Designing a minibinder for the PX domain of sorting nexin-15

The target is the PX domain of mouse sorting nexin-15. Its site combines a patch of β-strands, a charged loop, and a hydrophobic stretch where a helix ends.

Target sequence: MSRQAKDDFLRHYTVSDPRTHPKGYTEYKVTAQFISKKDPEDIKEVVVWKRYSDFRKLHGDLAYTHRNLFRRLEEFPAFPRAQVFGRFEASVIEERRKGAEDLLRFTVPIPALNNSPQLKEFFRGGEVTR

Starting binder, 65 residues: QLFLYYSEEDEKLQKEEVAKAAIYMENRNSPDFRKFKKENPKLSSQEFFEAFVEFIREKKAKEQQ

Predicted complex (target, then binder):
Amino acid sequence: MSRQAKDDFLRHYTVSDPRTHPKGYTEYKVTAQFISKKDPEDIKEVVVWKRYSDFRKLHGDLAYTHRNLFRRLEEFPAFPRAQVFGRFEASVIEERRKGAEDLLRFTVPIPALNNSPQLKEFFRGGEVTR
Amino acid sequence: QLFLYYSEEDEKLQKEEVAKAAIYMENRNSPDFRKFKKENPKLSSQEFFEAFVEFIREKKAKEQQ
């Protein structure tokens, strides 16, 4: 019953393809994949490009929502701290990519996070591919 | 303000769905996927999904012993 509309899809997130913007920041390709439970060959993708500060804001918003959960089964994941020095080093770029991917994947089994308006807004205007 | 209710059992069920989706998506472009699809052409999409996920799980379990 309560699963009808929201539970029709499985979600999978990847964060990939870091690229350096001419204005001096790194963007990441963020892919949300929606797999039809009734027909898993039917997969929809939404793609956005996001930078560290976008993930930092999302992390804070979701941390606030997570703090209000009646029961916590897992600690909310940490996110790499802000830094200007060394932000273009490959290790920092990968650490941020992994942190962003871990954050997004953490939301999937937690309905209050997975259905949050902040996460929906994060993907607003994304490029849909099939 | 208000604490959101959720059940431990529901979260565990959703984590299993998350794990299955990850296995499925991470292996969609693999030789195992193409071979398994060729060998099981009459399975429905749902049946294929479950069987393929289980196949990969069994394969990984053997590789880790």

All structures and outcomes described here are computed predictions, and none has been measured.

The binder's first helix runs from target V108, P109 and P111 across strand residues L10, H12, Q33, I35 and I43. Its second and third helices meet the target loop from K37 to E41. Each mutant is built on, and compared with, the best design so far, called the incumbent.

L4G removes a side chain from the binder's N-terminal loop that only grazes target F70. The mutant is predicted to bind more tightly than the starting design and becomes the incumbent. Glycine makes no lasting contact, and binder Y6 leaves target R71. The contacts do not explain the gain, though a more flexible loop may settle more comfortably.

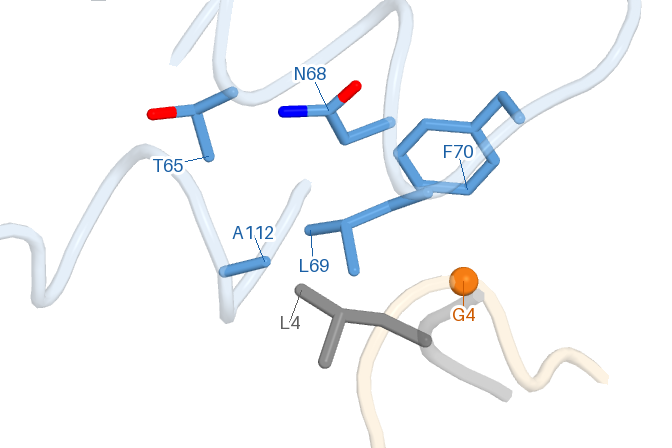
L4G near target L69 and F70, with the old side chain gray, the new residue orange and target residues blue. Only one of the repeated predictions is pictured each time, with dashes for its possible hydrogen bonds; the text goes by what most predictions agree on, which may be fewer bonds.

M25I changes a first-helix methionine that lies against target H12, Q33, I35 and I43. The mutation compromises predicted affinity and is dropped. Isoleucine touches the same residues, so the difference probably lies in fit: flexible, unbranched methionine may follow the strand surface more closely.

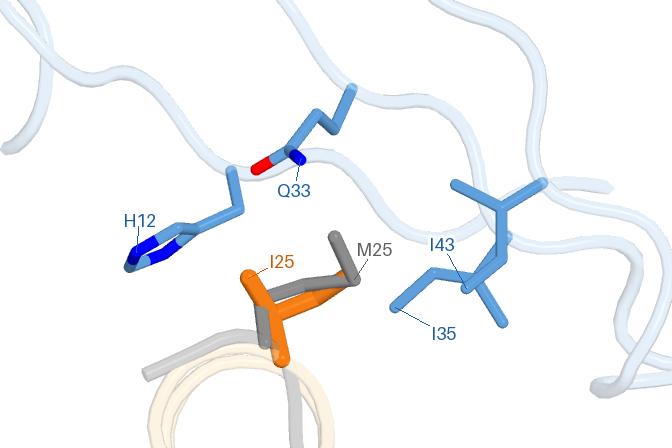
M25I among target H12, Q33, I35 and I43.

Y24F removes the hydroxyl from a first-helix tyrosine that rests on target I35 and P40 and hydrogen-bonds to the P40 backbone. Computed affinity decreases sharply, so tyrosine stays. The mutant has no reliable bound position. Since phenylalanine keeps the ring, the hydrogen bond appears to be an important anchor.

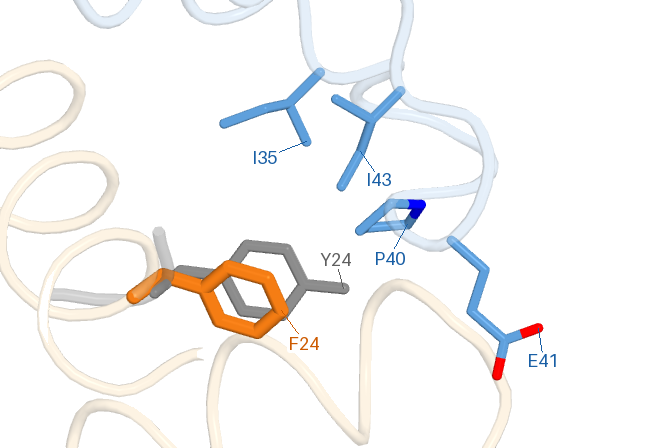
Y24F laid onto the incumbent's pose, beside target I35 and P40.

E26D shortens a first-helix glutamate that touches target H12 and forms a salt bridge with target R105. In predicted binding the mutant underperforms the incumbent, and it is set aside. Aspartate hydrogen-bonds to H12 but loses the salt bridge, which suggests that the charge needs glutamate's reach.

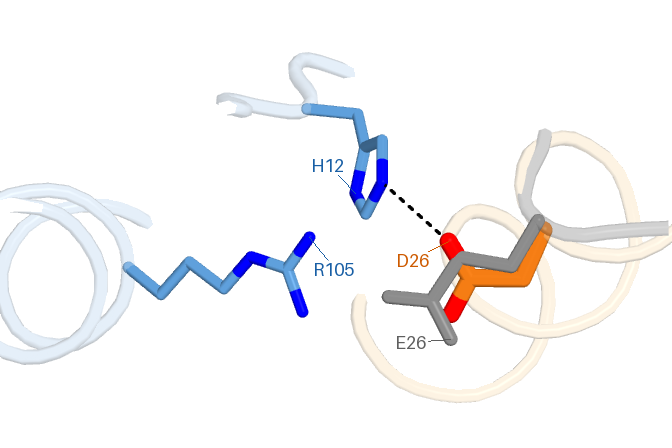
E26D with target H12 and R105.

A21H puts a ring in place of a first-helix methyl group that sits against target L10. This mutant is expected to bind far less tightly, and alanine is retained. No convincing complex emerges, probably because the helix lies too close to the strands to admit histidine.

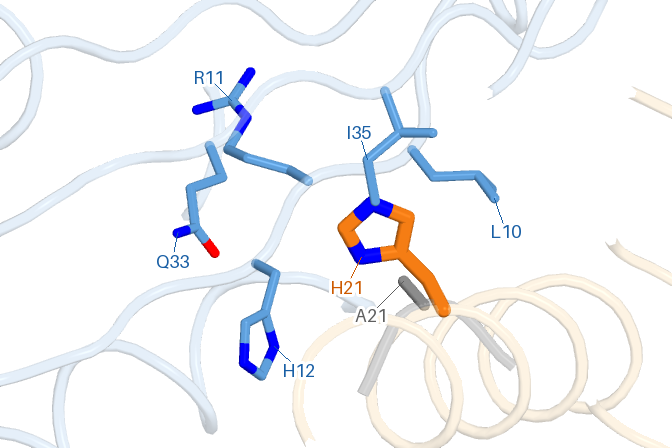
A21H laid onto the incumbent's pose, near target L10, H12 and I35.

Q14Y, M25I and E26D alter the first helix together. Binder Q14 touches target P109, M25 covers the strand patch, and E26 meets target H12 and R105. The combination severely compromises modelled affinity and is discarded. Y14 contacts target L10, V108 and P109 and hydrogen-bonds to the V108 backbone. However, I25 misses target I43, and D26 bonds to H12 without reaching R105. Binder V18 also loses target P109, while binder Y24 loses target I35 and its bond to P40. New contacts at one end of the helix apparently cannot offset disruption at the other, although the tyrosine's own effect is not isolated.

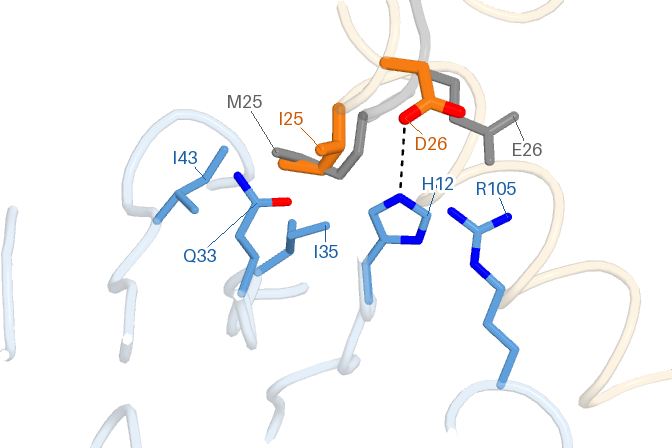
M25I and E26D with target H12, Q33, I35, I43 and R105.

S45K replaces a third-helix serine that nestles against target D39 and E41, hydrogen-bonding to D39 and to the E41 backbone. Predicted affinity falls steeply, and serine stays. The mutant cannot be placed with confidence. Lysine complements the acidic residues in charge, but is probably too long to reproduce serine's close hydrogen bonds.

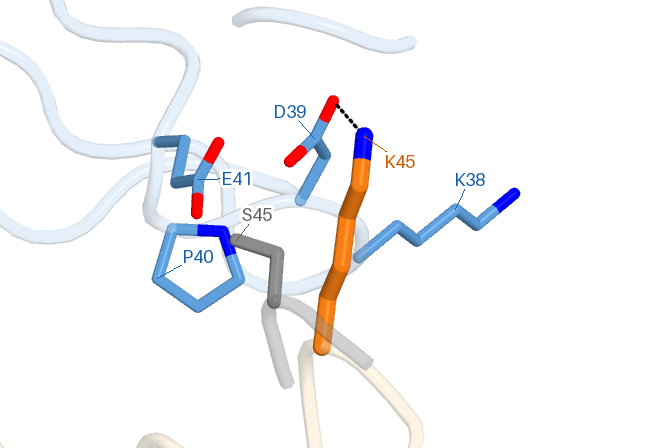
S45K beside target K38, D39, P40 and E41.

S45L puts a hydrophobic side chain in place of that same serine beside target D39 and E41. Its computed binding falls far short of the incumbent's, and it is dropped. The bound arrangement is again uncertain. Leucine adds bulk and lacks a hydroxyl, and either could account for the loss.

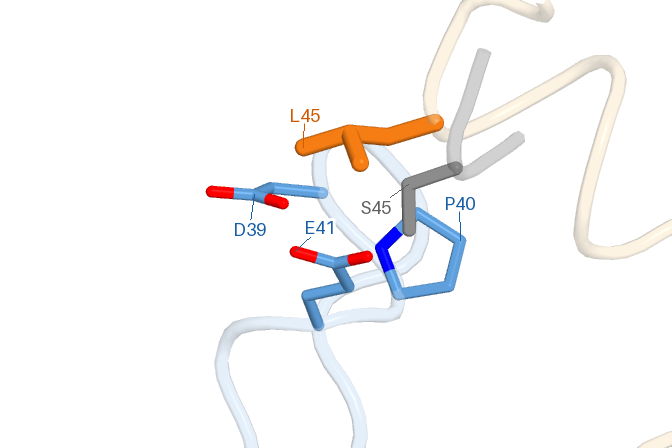
S45L beside target D39, P40 and E41.

K37Y changes the binder's second-helix lysine that forms a salt bridge with target E41. The mutant is predicted to bind much less tightly, so lysine remains. No dependable binding geometry is found. Neutral tyrosine cannot supply the charge pair, which may help hold the binder against this loop.

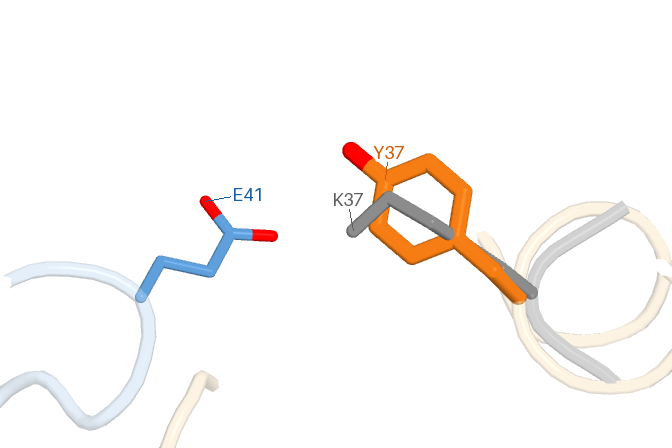
Binder K37Y laid onto the incumbent's pose, near target E41.

Y24L, M25W and E26M replace consecutive first-helix residues that engage target P40, the strand patch and R105, respectively. Together they give a greatly weakened predicted affinity, and none is kept. The complex is too uncertain for contacts to be assigned. Loss of the hydroxyl, loss of the charge and tryptophan's bulk could all contribute.

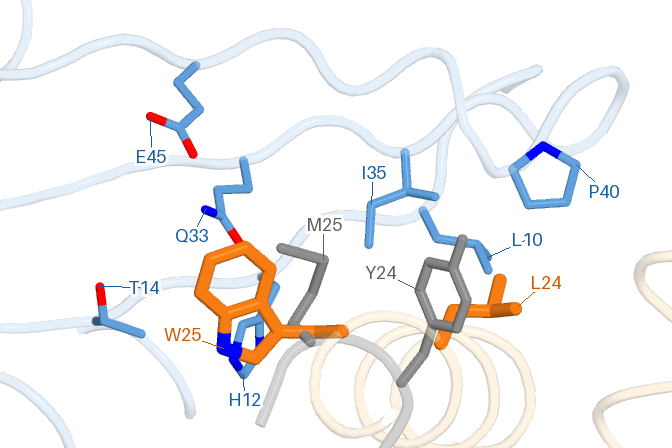
Y24L and M25W near target H12, Q33, I35 and P40.

Y6L changes an N-terminal loop tyrosine that, in the incumbent, lies against target I110 and P111. Computed affinity is maintained, and without a gain the incumbent stands. Leucine keeps only the P111 contact, so the aromatic ring and its contact with I110 seem dispensable.

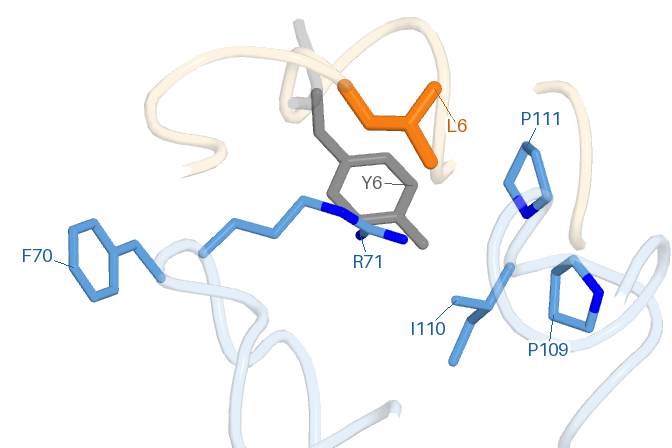
Y6L near target P109, I110 and P111.

S45I places a β-branched side chain where the third-helix serine hydrogen-bonds to target D39 and E41. In modelled binding it underperforms the incumbent by a wide margin and is discarded. It too lacks a credible bound position. Lysine, leucine and isoleucine are all larger than serine and lack its hydroxyl, suggesting that this loop needs a small hydrogen-bonding partner.

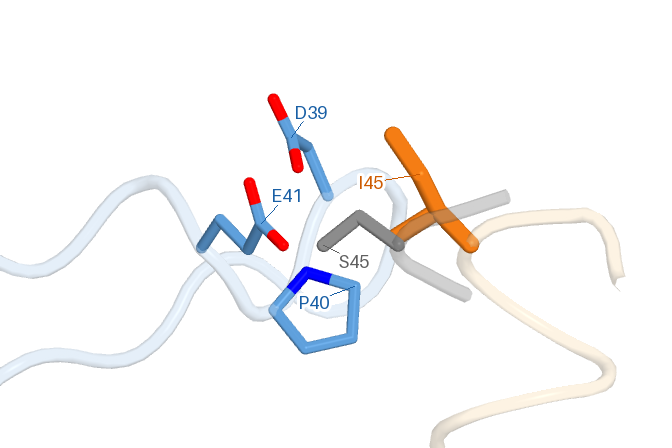
S45I beside target D39, P40 and E41.

E11R, Q14L and Q46E span the binder's first and third helices. E11 has no stable target partner, Q14 touches target P109, and Q46 only brushes target K37, K38 and P40. The mutant is expected to bind more tightly, and it becomes the incumbent with all three mutations. Binder R11 reaches target L73, L14 covers target P109 and P111, and E46 remains peripheral. Binder Y5 also gains contact with target F70. Leucine plausibly suits the nonpolar proline rings better than glutamine does, but no single mutation can be credited.

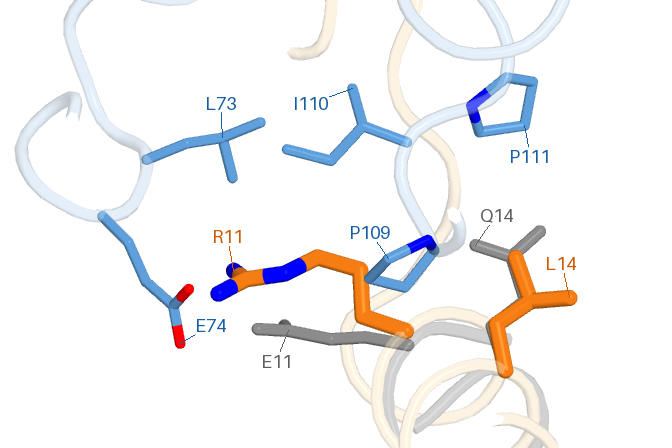
E11R and Q14L with target L73, E74, P109 and P111.

L14Y exchanges the new leucine on target P109 and P111 for an aromatic residue. The mutation lowers predicted affinity, so leucine stays. Tyrosine keeps both prolines and adds target A5, while binder R11 loses target L73. The larger, more polar side chain may fit less well despite its wider reach.

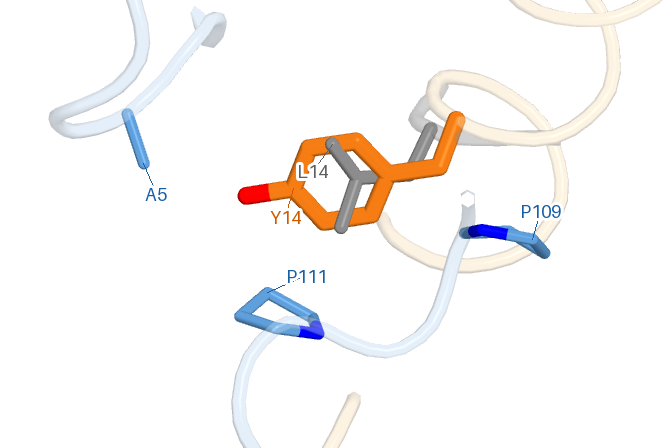
L14Y with target A5, P109 and P111.

M25I is now made in the updated incumbent, where methionine still lies on target H12, Q33, I35 and I43. Computed affinity decreases, and methionine is kept. Isoleucine retains these partners, though binder R11 leaves target L73. A similar result in both backgrounds points to a local preference for methionine's shape.

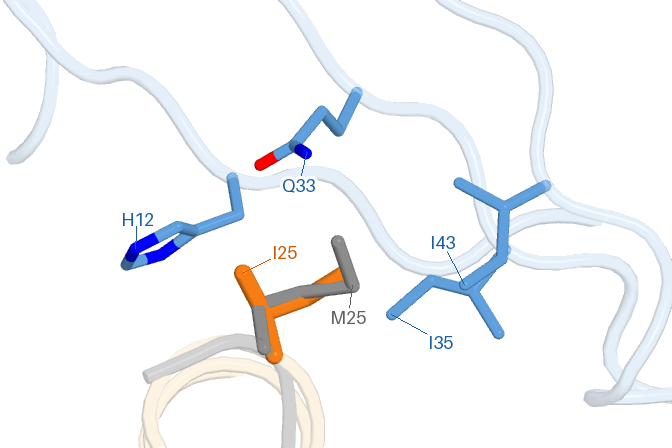
M25I against target H12, Q33, I35 and I43.

M25L offers the same strand patch a side chain that branches one carbon farther out than isoleucine. Its predicted binding trails far behind the incumbent's, and it is dropped. Leucine touches the same target residues as methionine, but binder E17 loses target L10. Binder S45 comes to rest on target P40 and loses its hydrogen bonds to D39 and E41. Branching at position 25 seems to fit poorly, here perhaps shifting the binder enough to disturb a distant anchor.

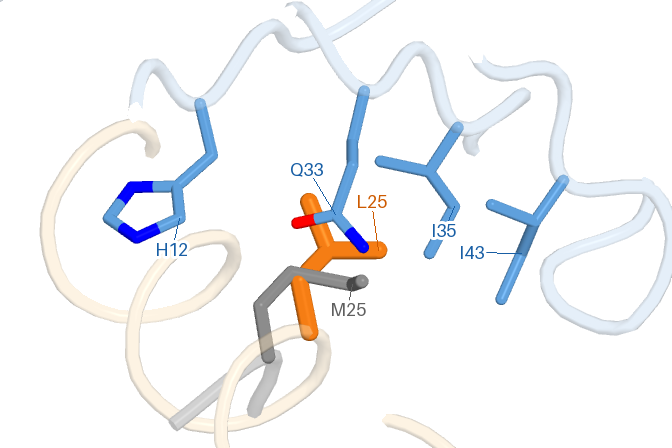
M25L against target H12, Q33, I35 and I43.

Y5H changes the N-terminal loop tyrosine that leans on target F70. The mutant is predicted to bind about as well as the incumbent, which stays in place. Histidine finds no steady partner, and binder R11 loses target L73, suggesting that neither lost contact contributes much.

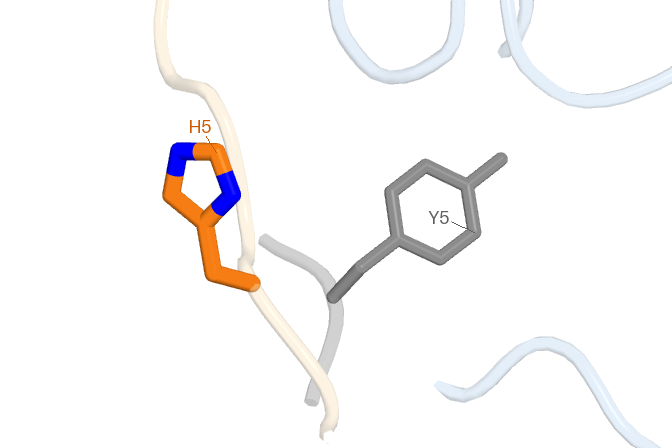
Y5H with the earlier binder laid onto the new pose and no target residue close enough to draw.

V18A trims a first-helix valine that touches target V108 and P109. The mutation improves predicted affinity and is carried forward. Alanine touches only V108, while binder Y5 and R11 lose target F70 and L73, respectively. These losses do not explain the gain, but a smaller side chain may let the helix seat more easily.

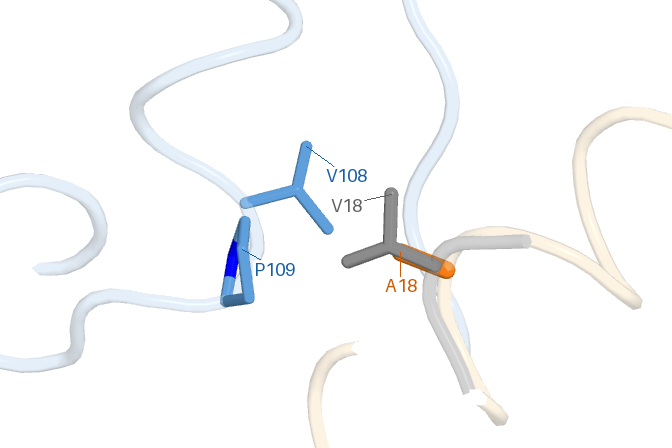
V18A beside target V108 and P109.

This last incumbent is the best design overall. It carries L4G, E11R, Q14L, V18A and Q46E and is predicted to bind far better than the start. In its confidently modelled interface, binder R11 forms a salt bridge with target E74, binder F3 touches target F70, and binder L14 meets target A5 as well as both prolines.

Final sequence: QLFGYYSEEDRKLLKEEAAKAAIYMENRNSPDFRKFKKENPKLSSEEFFEAFVEFIREKKAKEQQ

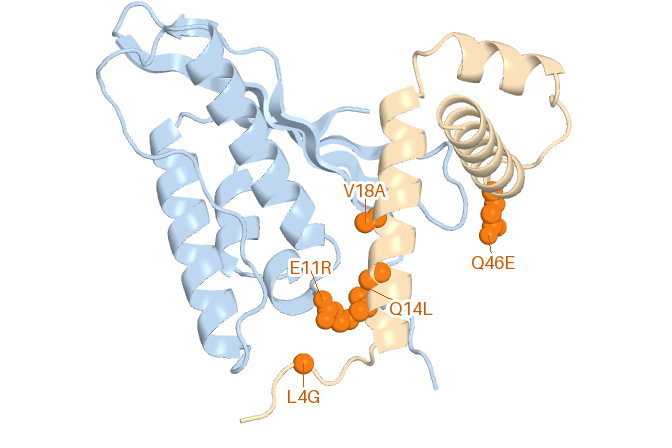
The final complex, with the target pale blue, the binder pale orange and side chains that differ from the start as orange spheres.

Against the target's charged loop, the predictions favor precise polar partners: binder Y24 with its hydroxyl on the P40 backbone, a small S45 bonded to D39 and E41, and a positive K37 opposite E41. Across the target's strands they favor a small binder A21 and a flexible, unbranched M25, with E26 long enough to reach target R105. Binder E17 and F49 also contact target L10, but their importance is untested.

Near target V108, P109 and P111, the predictions prefer alanine to valine at binder position 18 and leucine to tyrosine at 14. The binder's N-terminal loop is more tolerant, with glycine favored over leucine at 4. The changes they disfavor are added bulk at 21 or 45, branching at 25, a shorter acid at 26, and removal of the hydroxyl at 24 or the positive charge at 37.